# Fitting an antibody to a charged helical surface

How does a binder grip a surface crowded with both positive and negative charges? Water already suits these side chains, so burying them is costly unless they find new partners. This is the problem at a largely helical site on a 4'-phosphopantetheinyl transferase domain-containing protein from a hydrothermal vent metagenome.

Target sequence: MIQGLGIAVVDLPRFREVMDRRGERFLGRIFTKGEIEYCLTQRRPADHFGARYCAKLSYMKARGVFVPFKKIEVVRDAVGRPALKVLGYDETEVSVTMSHDGDIALAETLIITE

Starting antibody Fv: VH: EVKLLESGPGLVQPSQTLSLTCTVSGFSLTESRLSWVRQPPGKGLEWIAAIYTDGSTKYNSALKSRLSINRDTSKSQVFLKMNSLQTEDTAIYFCTRYDSSTGRIYWGPGTMVTVSS VL: DIQMTQSPPSLSASLGDKVTITCQASQDVWYLLAWYQQKPGKAPRQLIRYAKYLELGTPSRFSGSGSGRDFSFSISNVASEDIASYYCLQRDTGWTFGAGTKLEIK

Modelled complex:
């Protein structure tokens, strides 16, 4: 049954300002090397980083506890859909969806147990 | 379309104060960092100063004591002042816009400033 | 105060050659390095962002690599339109340009 549901919203312009103003080095504290390489290939890297940040927050909300950001990796499955790979956790089924429209990223995570 | 256009005095005398204006269109000054970069004749590029979307500023440490950068968001203008001009300040001065979403930098055509007696 | 050491200061190449330009930062700048092309009398044009990612409209014969302190920029199959000066830019802490490399064709 459903064990947890989390939703998060990120203001992409503000996320971009943090990247520009505070130095992009903080990305190494939040994102895995795989996430960094994927996002840097995109035309708008900052928005892809913001969406992944949003997805990680939605997972933490679904769990109800803080999880270190780098233990949560946003990946793509075989058909290109977003998925979460959580280091040291594989006992539950996790589904994530992400979208953006205009300047807002949205992510929702669903945790299901048998 | 993003446009940047620098304007300034052209010729100034040593010890005077340089005043430059960058007029922009196609974006809001509250959305992008603006910087000034100069290039002495036959030489390389030198970053001078920036003004960020929140109005905060940063300056080249070697020039900081002589520099002031300001903006008027309602007029879409960024201003650079440099005190105590010397002949070594002779350069083309460029206005630039940094787009944080793409990592791309847009450049104006530059304005020549000659510091000579 | 990040210094960028760019070499060589000038290059002379034949059409079709491969040329390589290097930049070394005085401290770790991660991936926050760009490469610029400047033709005489023109504003600089960004060719590569984040050390290795080509800007839209940059021919595939241009490439960049490196991270941290050591970066390379290469032009394969050099063409006459490649006559220009080339600069690296670190943008981690402040902005620092390399001194530039002037490319000429024999």
């Amino acid at each position: 049954m459903i064990q947890g549901l989390g939703i998060a919203v990120v203001d992409l312009p503000r996320f971009r300002e943090v990247m520009d103003r505070r130095g992009e080095r903080f990305l190494g504290r939040i994102f895995t090397k795989g996430e960094i390489e994927y996002c840097l290939t995109q035309r708008r890297p900052a928005d892809h980083f913001g969406a992944r940040y949003c997805a990680k927050l939605s997972y933490m909300k679904a769990r109800g506890v803080f999880v270190p950001f780098k233990k949560i990796e946003v990946v793509r499955d075989a058909v290109g859909r977003p998925a979460l790979k959580v280091l040291g956790y594989d006992e539950t089924e996790v589904s994530v969806t992400m979208s953006h429209d205009g300047d807002i990223a949205l992510a929702e995570t669903l945790i299901i147990t048998e | 379309e993003v446009k940047l256009l620098e304007s300034g005095p052209g010729l100034v005398q040593p010890s005077q104060t340089l005043s430059l204006t960058c007029t922009v269109s196609g974006f809001s000054l509250t959305e992008s960092r603006l910087s000034w970069v100069r290039q002495p004749p036959g030489k390389g590029l030198e970053w001078i100063a920036a003004i960020y979307t929140d109005g905060s500023t940063k300056y080249n440490s070697a020039l900081k004591s002589r520099l002031s950068i300001n903006r008027d968001t309602s007029k879409s203008q960024v201003f650079l002042k440099m005190n105590s001009l010397q002949t070594e300040d002779t350069a083309i001065y460029f206005c630039t816009r940094y787009d944080s979403s793409t990592g791309r930098i847009y450049w104006g055509p530059g304005t020549m400033v000659t510091v000579s007696s | 105060d990040i210094q960028m050491t760019q070499s060589p200061p000038s290059l002379s190449a034949s059409l079709g050659d491969k040329v390589t330009i290097t930049c070394q930062a005085s401290q770790d700048v991660w991936y926050l390095l760009a490469w610029y092309q400047q033709k005489p009398g023109k504003a600089p044009r960004q060719l590569i962002r984040y050390a290795k990612y080509l800007e839209l409209g940059t021919p595939s014969r241009f490439s960049g690599s490196g991270s941290g302190r050591d970066f390379s920029f290469s032009i394969s199959n050099v063409a006459s339109e490649d006559i220009a000066s080339y600069y690296c830019l670190q943008r981690d802490t402040g902005w620092t340009f390399g001194a530039g490399t002037k490319l000429e064709i024999k």

All structures and binding changes here are computed from modelled interfaces, not measured. Antibody residues are marked VH or VL and numbered sequentially along each chain; residues with no chain label belong to the target. Each design mutates the incumbent, the best design so far, and is compared with it.

## The VL loops, from R25 to L40

Q: VL D28 forms a salt bridge and a backbone hydrogen bond with target R25, while VL L56 grazes R43. What do VL D28W and L56Y do?

A: The pair is predicted to diminish binding greatly, and no reliable pose emerges. Tryptophan cannot replace the charge pairing, a plausible cost, though neither mutation is tested alone.

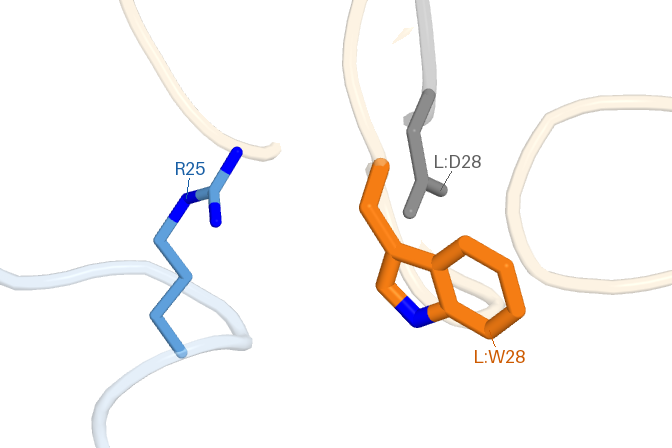
VL D28W beside target R25, with the old side chain gray, the new one orange and the target blue. These views use one predicted model apiece and draw its polar contacts as dashes; the text goes by what most predictions agree on, which may be fewer bonds.

Q: VL L32 rests against E24, framework VL R49 hydrogen-bonds to the Q42 backbone, and VL Y53 lies on L40 and T41. What follows from VL L32V, R49D and Y53K?

A: They are expected to hurt badly. The complex is too uncertain to read, but a shorter side chain, a lost donor and a lost ring could each contribute.

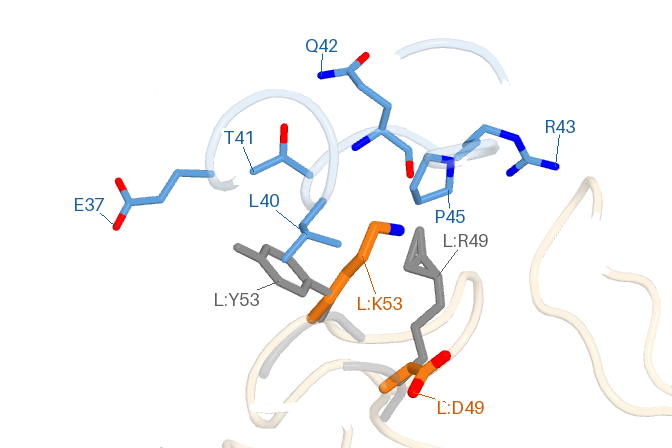
VL Y53K and R49D overlaid on the earlier pose, near target E37, L40, T41, Q42, R43 and P45.

Q: VH S56 hydrogen-bonds to R21, VL Y31 brushes L40, and VL L32 meets E24. How does a design with VH S56Y, VL Y31R and VL L32Y fare?

A: It is predicted to diminish binding sharply, with no dependable placement. The tyrosines may crowd the interface, but the cause is unresolved.

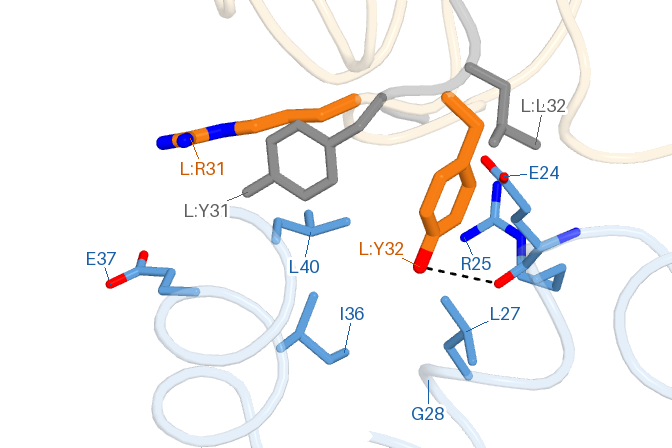
VL L32Y and Y31R near target E24, R25, I36 and L40.

Q: VL Y31 only skims L40. What about VL Y31I alone?

A: This is predicted to boost binding, and it becomes the incumbent. The isoleucine lightly touches I36 and L40. Nearby, VL L32 gains packing against R25 as VL D92 loses it, and VH R33 settles against D20. A compact hydrocarbon may suit this nonpolar patch, though such light contact explains the gain only partly.

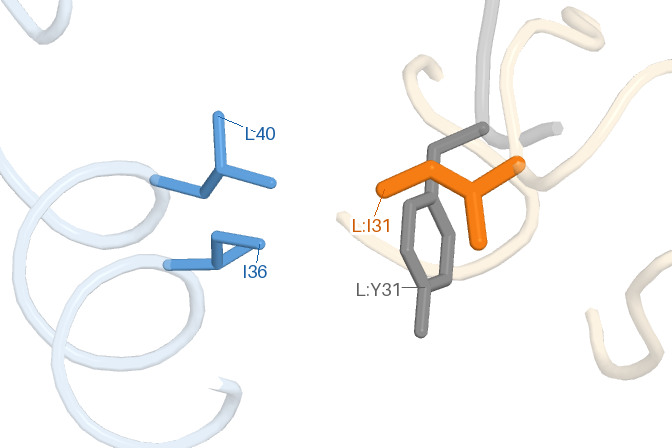
VL Y31I beside target I36 and L40.

Q: VL L32 now lies against both E24 and R25. What does VL L32Q do?

A: Expect it to hurt a great deal. Glutamine keeps contact with E24 and adds a hydrogen bond to it, but leaves R25, while VH R33 loses its packing on D20. Leucine probably suits the hydrocarbon stems of these charged residues, and the new bond may not repay the cost of burying an amide.

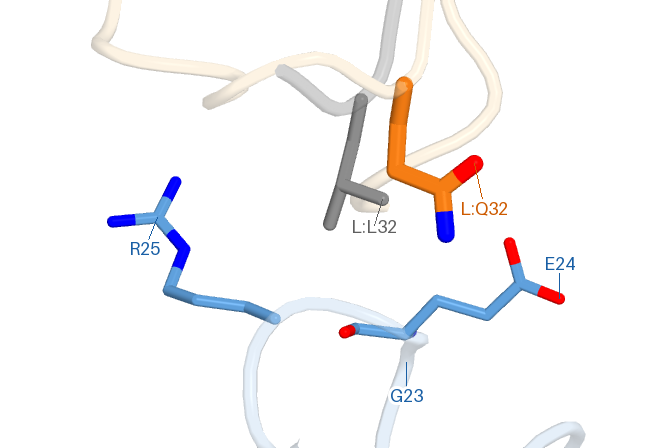
VL L32Q among target G23, E24 and R25.

## The charged helix, from E17 to R25

Q: VH Y52 covers D20 and R21. VL Y50 hydrogen-bonds to E24 and packs against it and L40. What happens with VH Y52D and VL Y50I?

A: A large loss of binding is predicted, and the pose is uncertain. Both rings and their hydroxyls disappear, and the aspartate may repel D20.

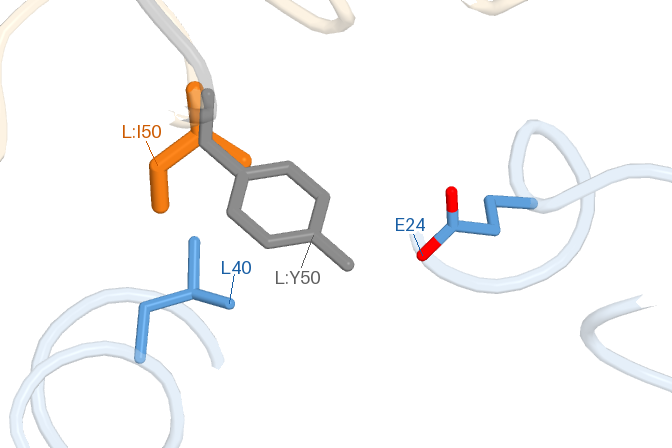
VL Y50I superimposed on the earlier pose, with target E24 and L40.

Q: VL V29 just reaches R25, and VL L56 now has no steady contact. What comes of VL V29G and L56E?

A: They are expected to hurt. Neither new residue holds onto the target. VL D28 loses its R25 salt bridge, VL W30 leaves L27, and VL L32 leaves R25, although VH T53 gains a hydrogen bond to E17 and VH D54 a salt bridge to R21. Glycine may loosen CDR-L1, unsettling its neighbours.

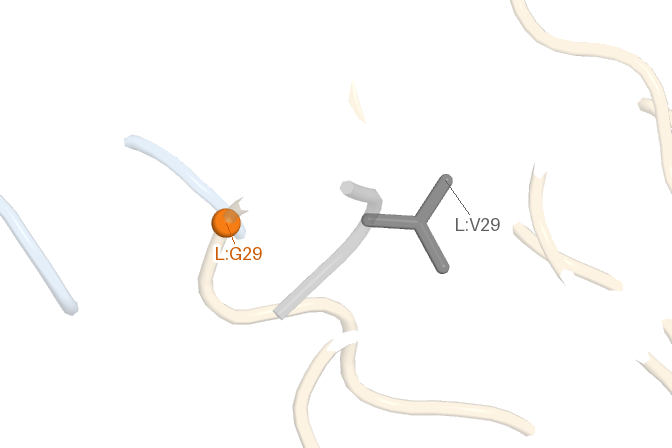
VL V29G, with the old binder laid onto the new pose and no target residue near enough to draw.

Q: VH S56 bonds to R21, VL L32 contacts E24 and R25, and VL Y50 spans E24 and L40. What do VH S56R, VL L32Y and VL Y50W bring?

A: This design is predicted to diminish binding severely. The tyrosine adds a hydrogen bond to the E24 backbone and the tryptophan reaches P45, but the arginine presses a like charge against R21. VL D28 also loses its salt bridge, and VL W30 slips off R25 and L27. Repulsion and crowding could both outweigh the added contacts.

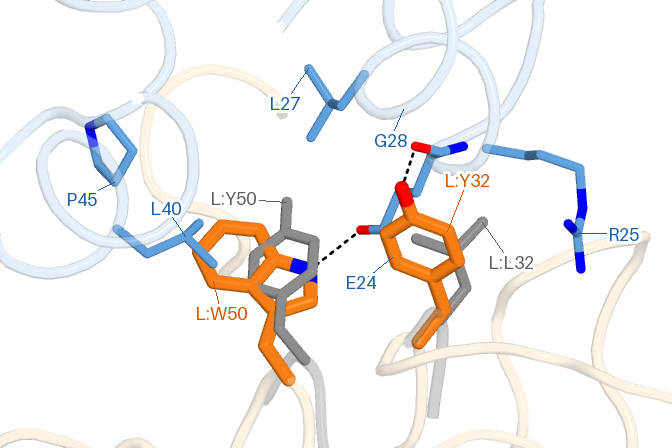
VL L32Y and Y50W near target E24, R25, L40 and P45.

Q: VH R33 lies against D20 in a salt bridge, and VL D92 pairs with R25. What is the effect of VH R33K and VL D92Q?

A: The pair is predicted to diminish binding. Lysine makes no steady contact, glutamine merely leans on R25, and VH Y98 leaves D20. Losing the salt bridges is the likely cost; lysine keeps arginine's charge but lacks its reach and forked head.

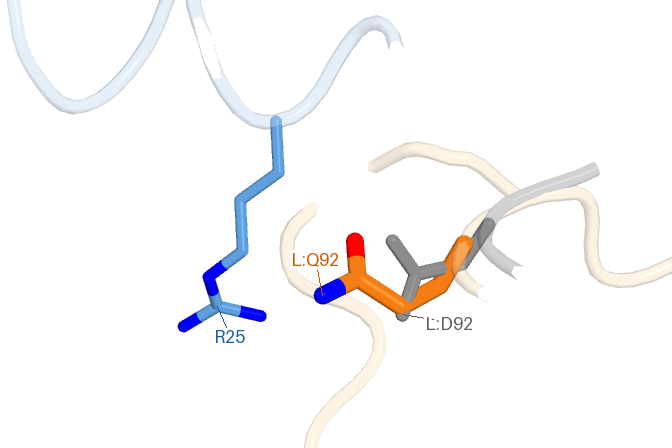
VL D92Q beside target R25.

Q: VH T102 grazes R43, R44 and P45, VL D28 pairs with R25, and VL Y50 bonds to E24. What about VH T102Y, VL D28N and VL Y50R?

A: These are expected to hurt considerably, leaving no trustworthy pose. Neutralizing the aspartate or removing the VL ring may be responsible, but the effects cannot be separated.

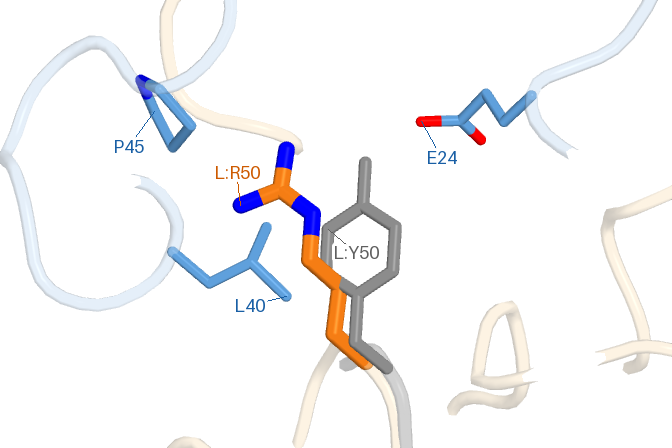
VL Y50R placed on the earlier pose, near target E24, L40 and P45.

## CDR-H3 beside R16 and A46

Q: VH T53 brushes E17, VH S101 contacts R16 and hydrogen-bonds to R44, and VH R104 has no steady partner. What do VH T53S, S101A and R104Y do?

A: Together they are predicted to boost binding, and all carry forward in the new incumbent. Serine still brushes E17 and tyrosine has no steady partner, while alanine trades the old contacts for a backbone-to-backbone hydrogen bond with A46. VL R49 gains a bond to the Q42 backbone and packing on P45, though VH S56 loses its R21 bond. Closer seating against the target's loop may explain the gain, but no single mutation can take credit.

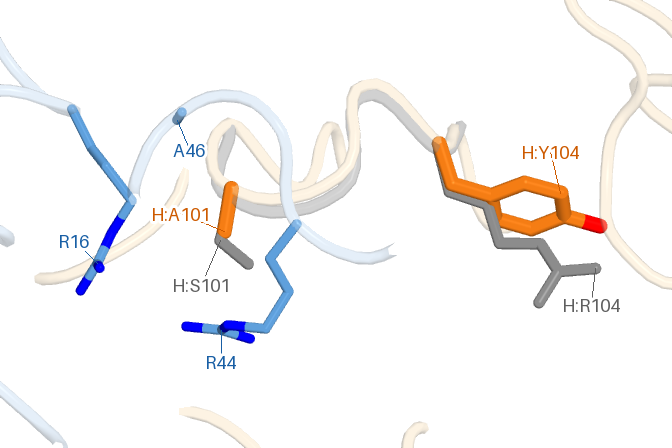
VH S101A and R104Y, shown with target R16, R44 and A46.

Q: VH A101 bonds to A46 through its backbone. How does VH A101Y compare?

A: It is expected to hurt. Tyrosine keeps that bond, adds another to R16 and packs against R16 and R44, yet VL R49 loses Q42 and P45. The ring may shift the antibody enough to spoil contacts elsewhere.

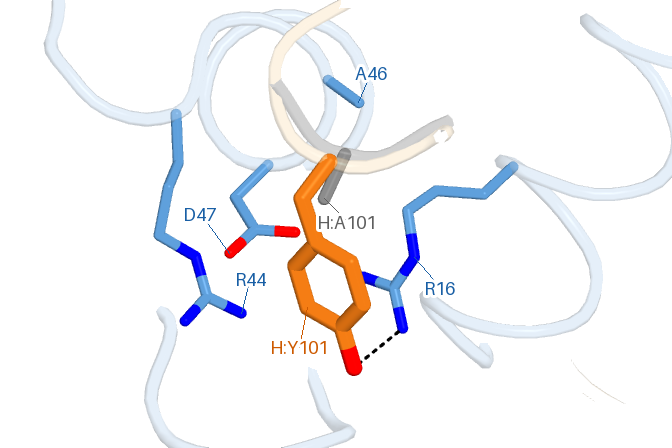
VH A101Y among target R16, R44, A46 and D47.

## CDR-L2 over E37, L40 and T41

Q: VL D28 pairs with R25. VL Y53 now hydrogen-bonds to E37 and covers E37, L40 and T41. What follows from VL D28E and Y53M?

A: The mutations are predicted to diminish binding greatly. Glutamate keeps the backbone bond to R25 but not the salt bridge, perhaps because it is too long. Methionine retains only L40, and VL R49 loses Q42 and P45.

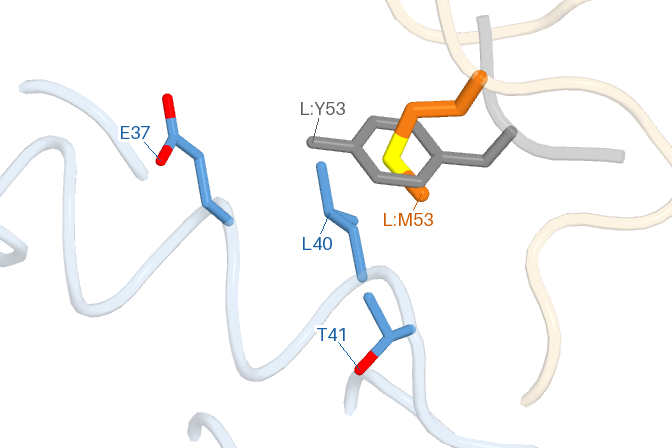
VL Y53M beside target E37, L40 and T41.

Q: With VL Y53 lying across that same patch, what does VL Y53V do alone?

A: This mutation is expected to hurt. Valine scarcely reaches L40, and VL R49 again loses Q42 and P45. Tyrosine's broad ring and hydroxyl seem to supply a fit that valine, methionine and lysine cannot.

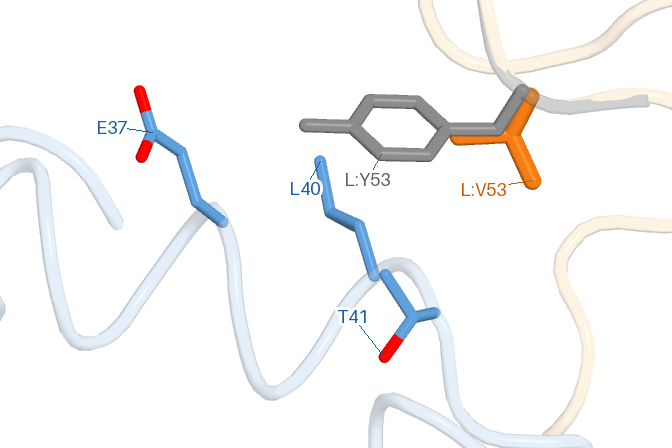
VL Y53V with target E37, L40 and T41.

## The VH face around R16 and D20

Q: VH R33 pairs with D20, VH Y52 covers D20 and R21, and VH S100 touches R16. What happens with VH R33I, Y52D and S100D?

A: A steep fall in binding is predicted, without a credible pose. Removing D20's positive partner while adding acids nearby plausibly outweighs any attraction to R16.

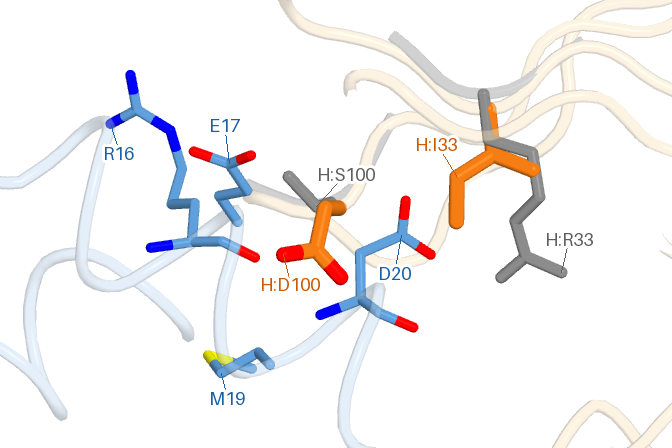
VH S100D and R33I overlaid on the earlier pose, near target R16, E17, M19 and D20.

Q: VH A101 bonds to the A46 backbone, and VL D92 lies against R25 in a salt bridge. What about VH A101D and VL D92Q?

A: They are expected to hurt badly, and the placement is unreliable. Glutamine gives up a charge pair, while aspartate may be costly to bury despite the arginines nearby.

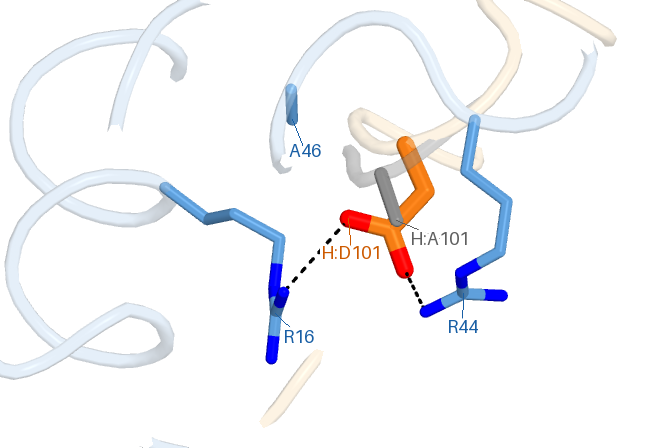
VH A101D near target R16, R44 and A46.

Q: VH S100 rests on R16, and VH T102 skims R43, R44 and P45. What comes of VH S100A and T102L?

A: This design is predicted to boost binding and takes over as incumbent. Alanine stays against R16, leucine packs against R44, and VH A101 gains contact with R16. Nonpolar groups probably suit these arginines' stems, though each mutation's share is unknown.

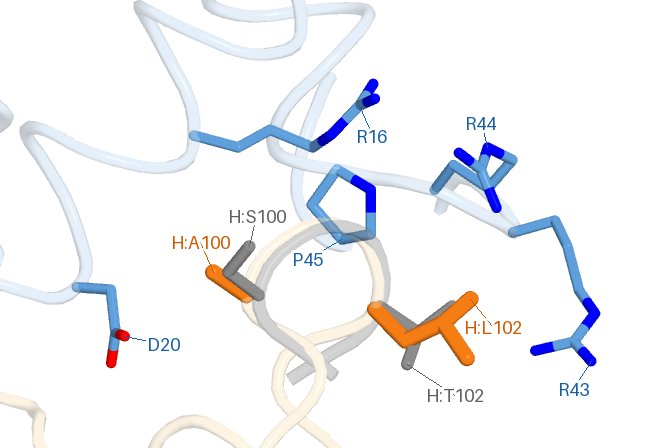
VH S100A and T102L near target R16, D20, R43, R44 and P45.

Q: VH R33 forms a salt bridge with D20, and VL R91 with E24. What do VH R33E and VL R91K do?

A: They are predicted to diminish binding heavily. Neither replacement keeps a steady contact, VH Y52 leaves R21, and VH Y98 shifts its packing from D20 to E24. Glutamate likely repels D20, while lysine again fails to reproduce an arginine's pairing.

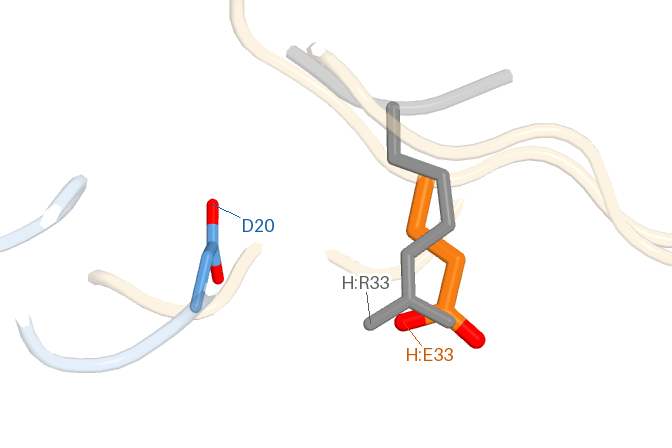
VH R33E beside target D20.

## The whole interface

The best design carries VL Y31I with VH T53S, S100A, S101A, T102L and R104Y. It is predicted to bind far better than the start, and its modelled interface is confident.

Final antibody Fv: VH: EVKLLESGPGLVQPSQTLSLTCTVSGFSLTESRLSWVRQPPGKGLEWIAAIYSDGSTKYNSALKSRLSINRDTSKSQVFLKMNSLQTEDTAIYFCTRYDAALGYIYWGPGTMVTVSS VL: DIQMTQSPPSLSASLGDKVTITCQASQDVWILLAWYQQKPGKAPRQLIRYAKYLELGTPSRFSGSGSGRDFSFSISNVASEDIASYYCLQRDTGWTFGAGTKLEIK

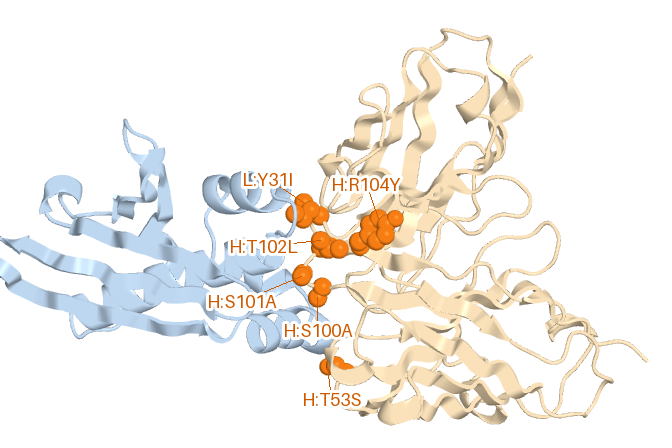
The final complex, with the target pale blue, the antibody pale orange and the changed side chains as orange spheres.

The predictions favor keeping the charge pairs along the helix: arginines at VH 33 and VL 91 for target D20 and E24, and aspartates at VL 28 and 92 for R25. These positions change only in combinations, so their individual weights remain uncertain.

Around them, the predictions favor aromatic cover: VH Y52 and Y98 at D20, VL W30 over R25, L27, G28 and I36, VL Y50 at E24 and L40, and VL Y53 on L40 and T41. VL R49 extends the interface to Q42 and P45. Nonpolar side chains suit the remaining gaps, with isoleucine at VL 31, leucine at VL 32, alanines at VH 100 and 101 against R16, and leucine at VH 102 against R44.

They weigh against an amide at VL 32, a ring at VH 101 and trimming VL Y53. Less directly, they discourage glycine at VL 29, like charges facing D20 or R21, and swaps that keep a salt bridge's charge but alter its geometry.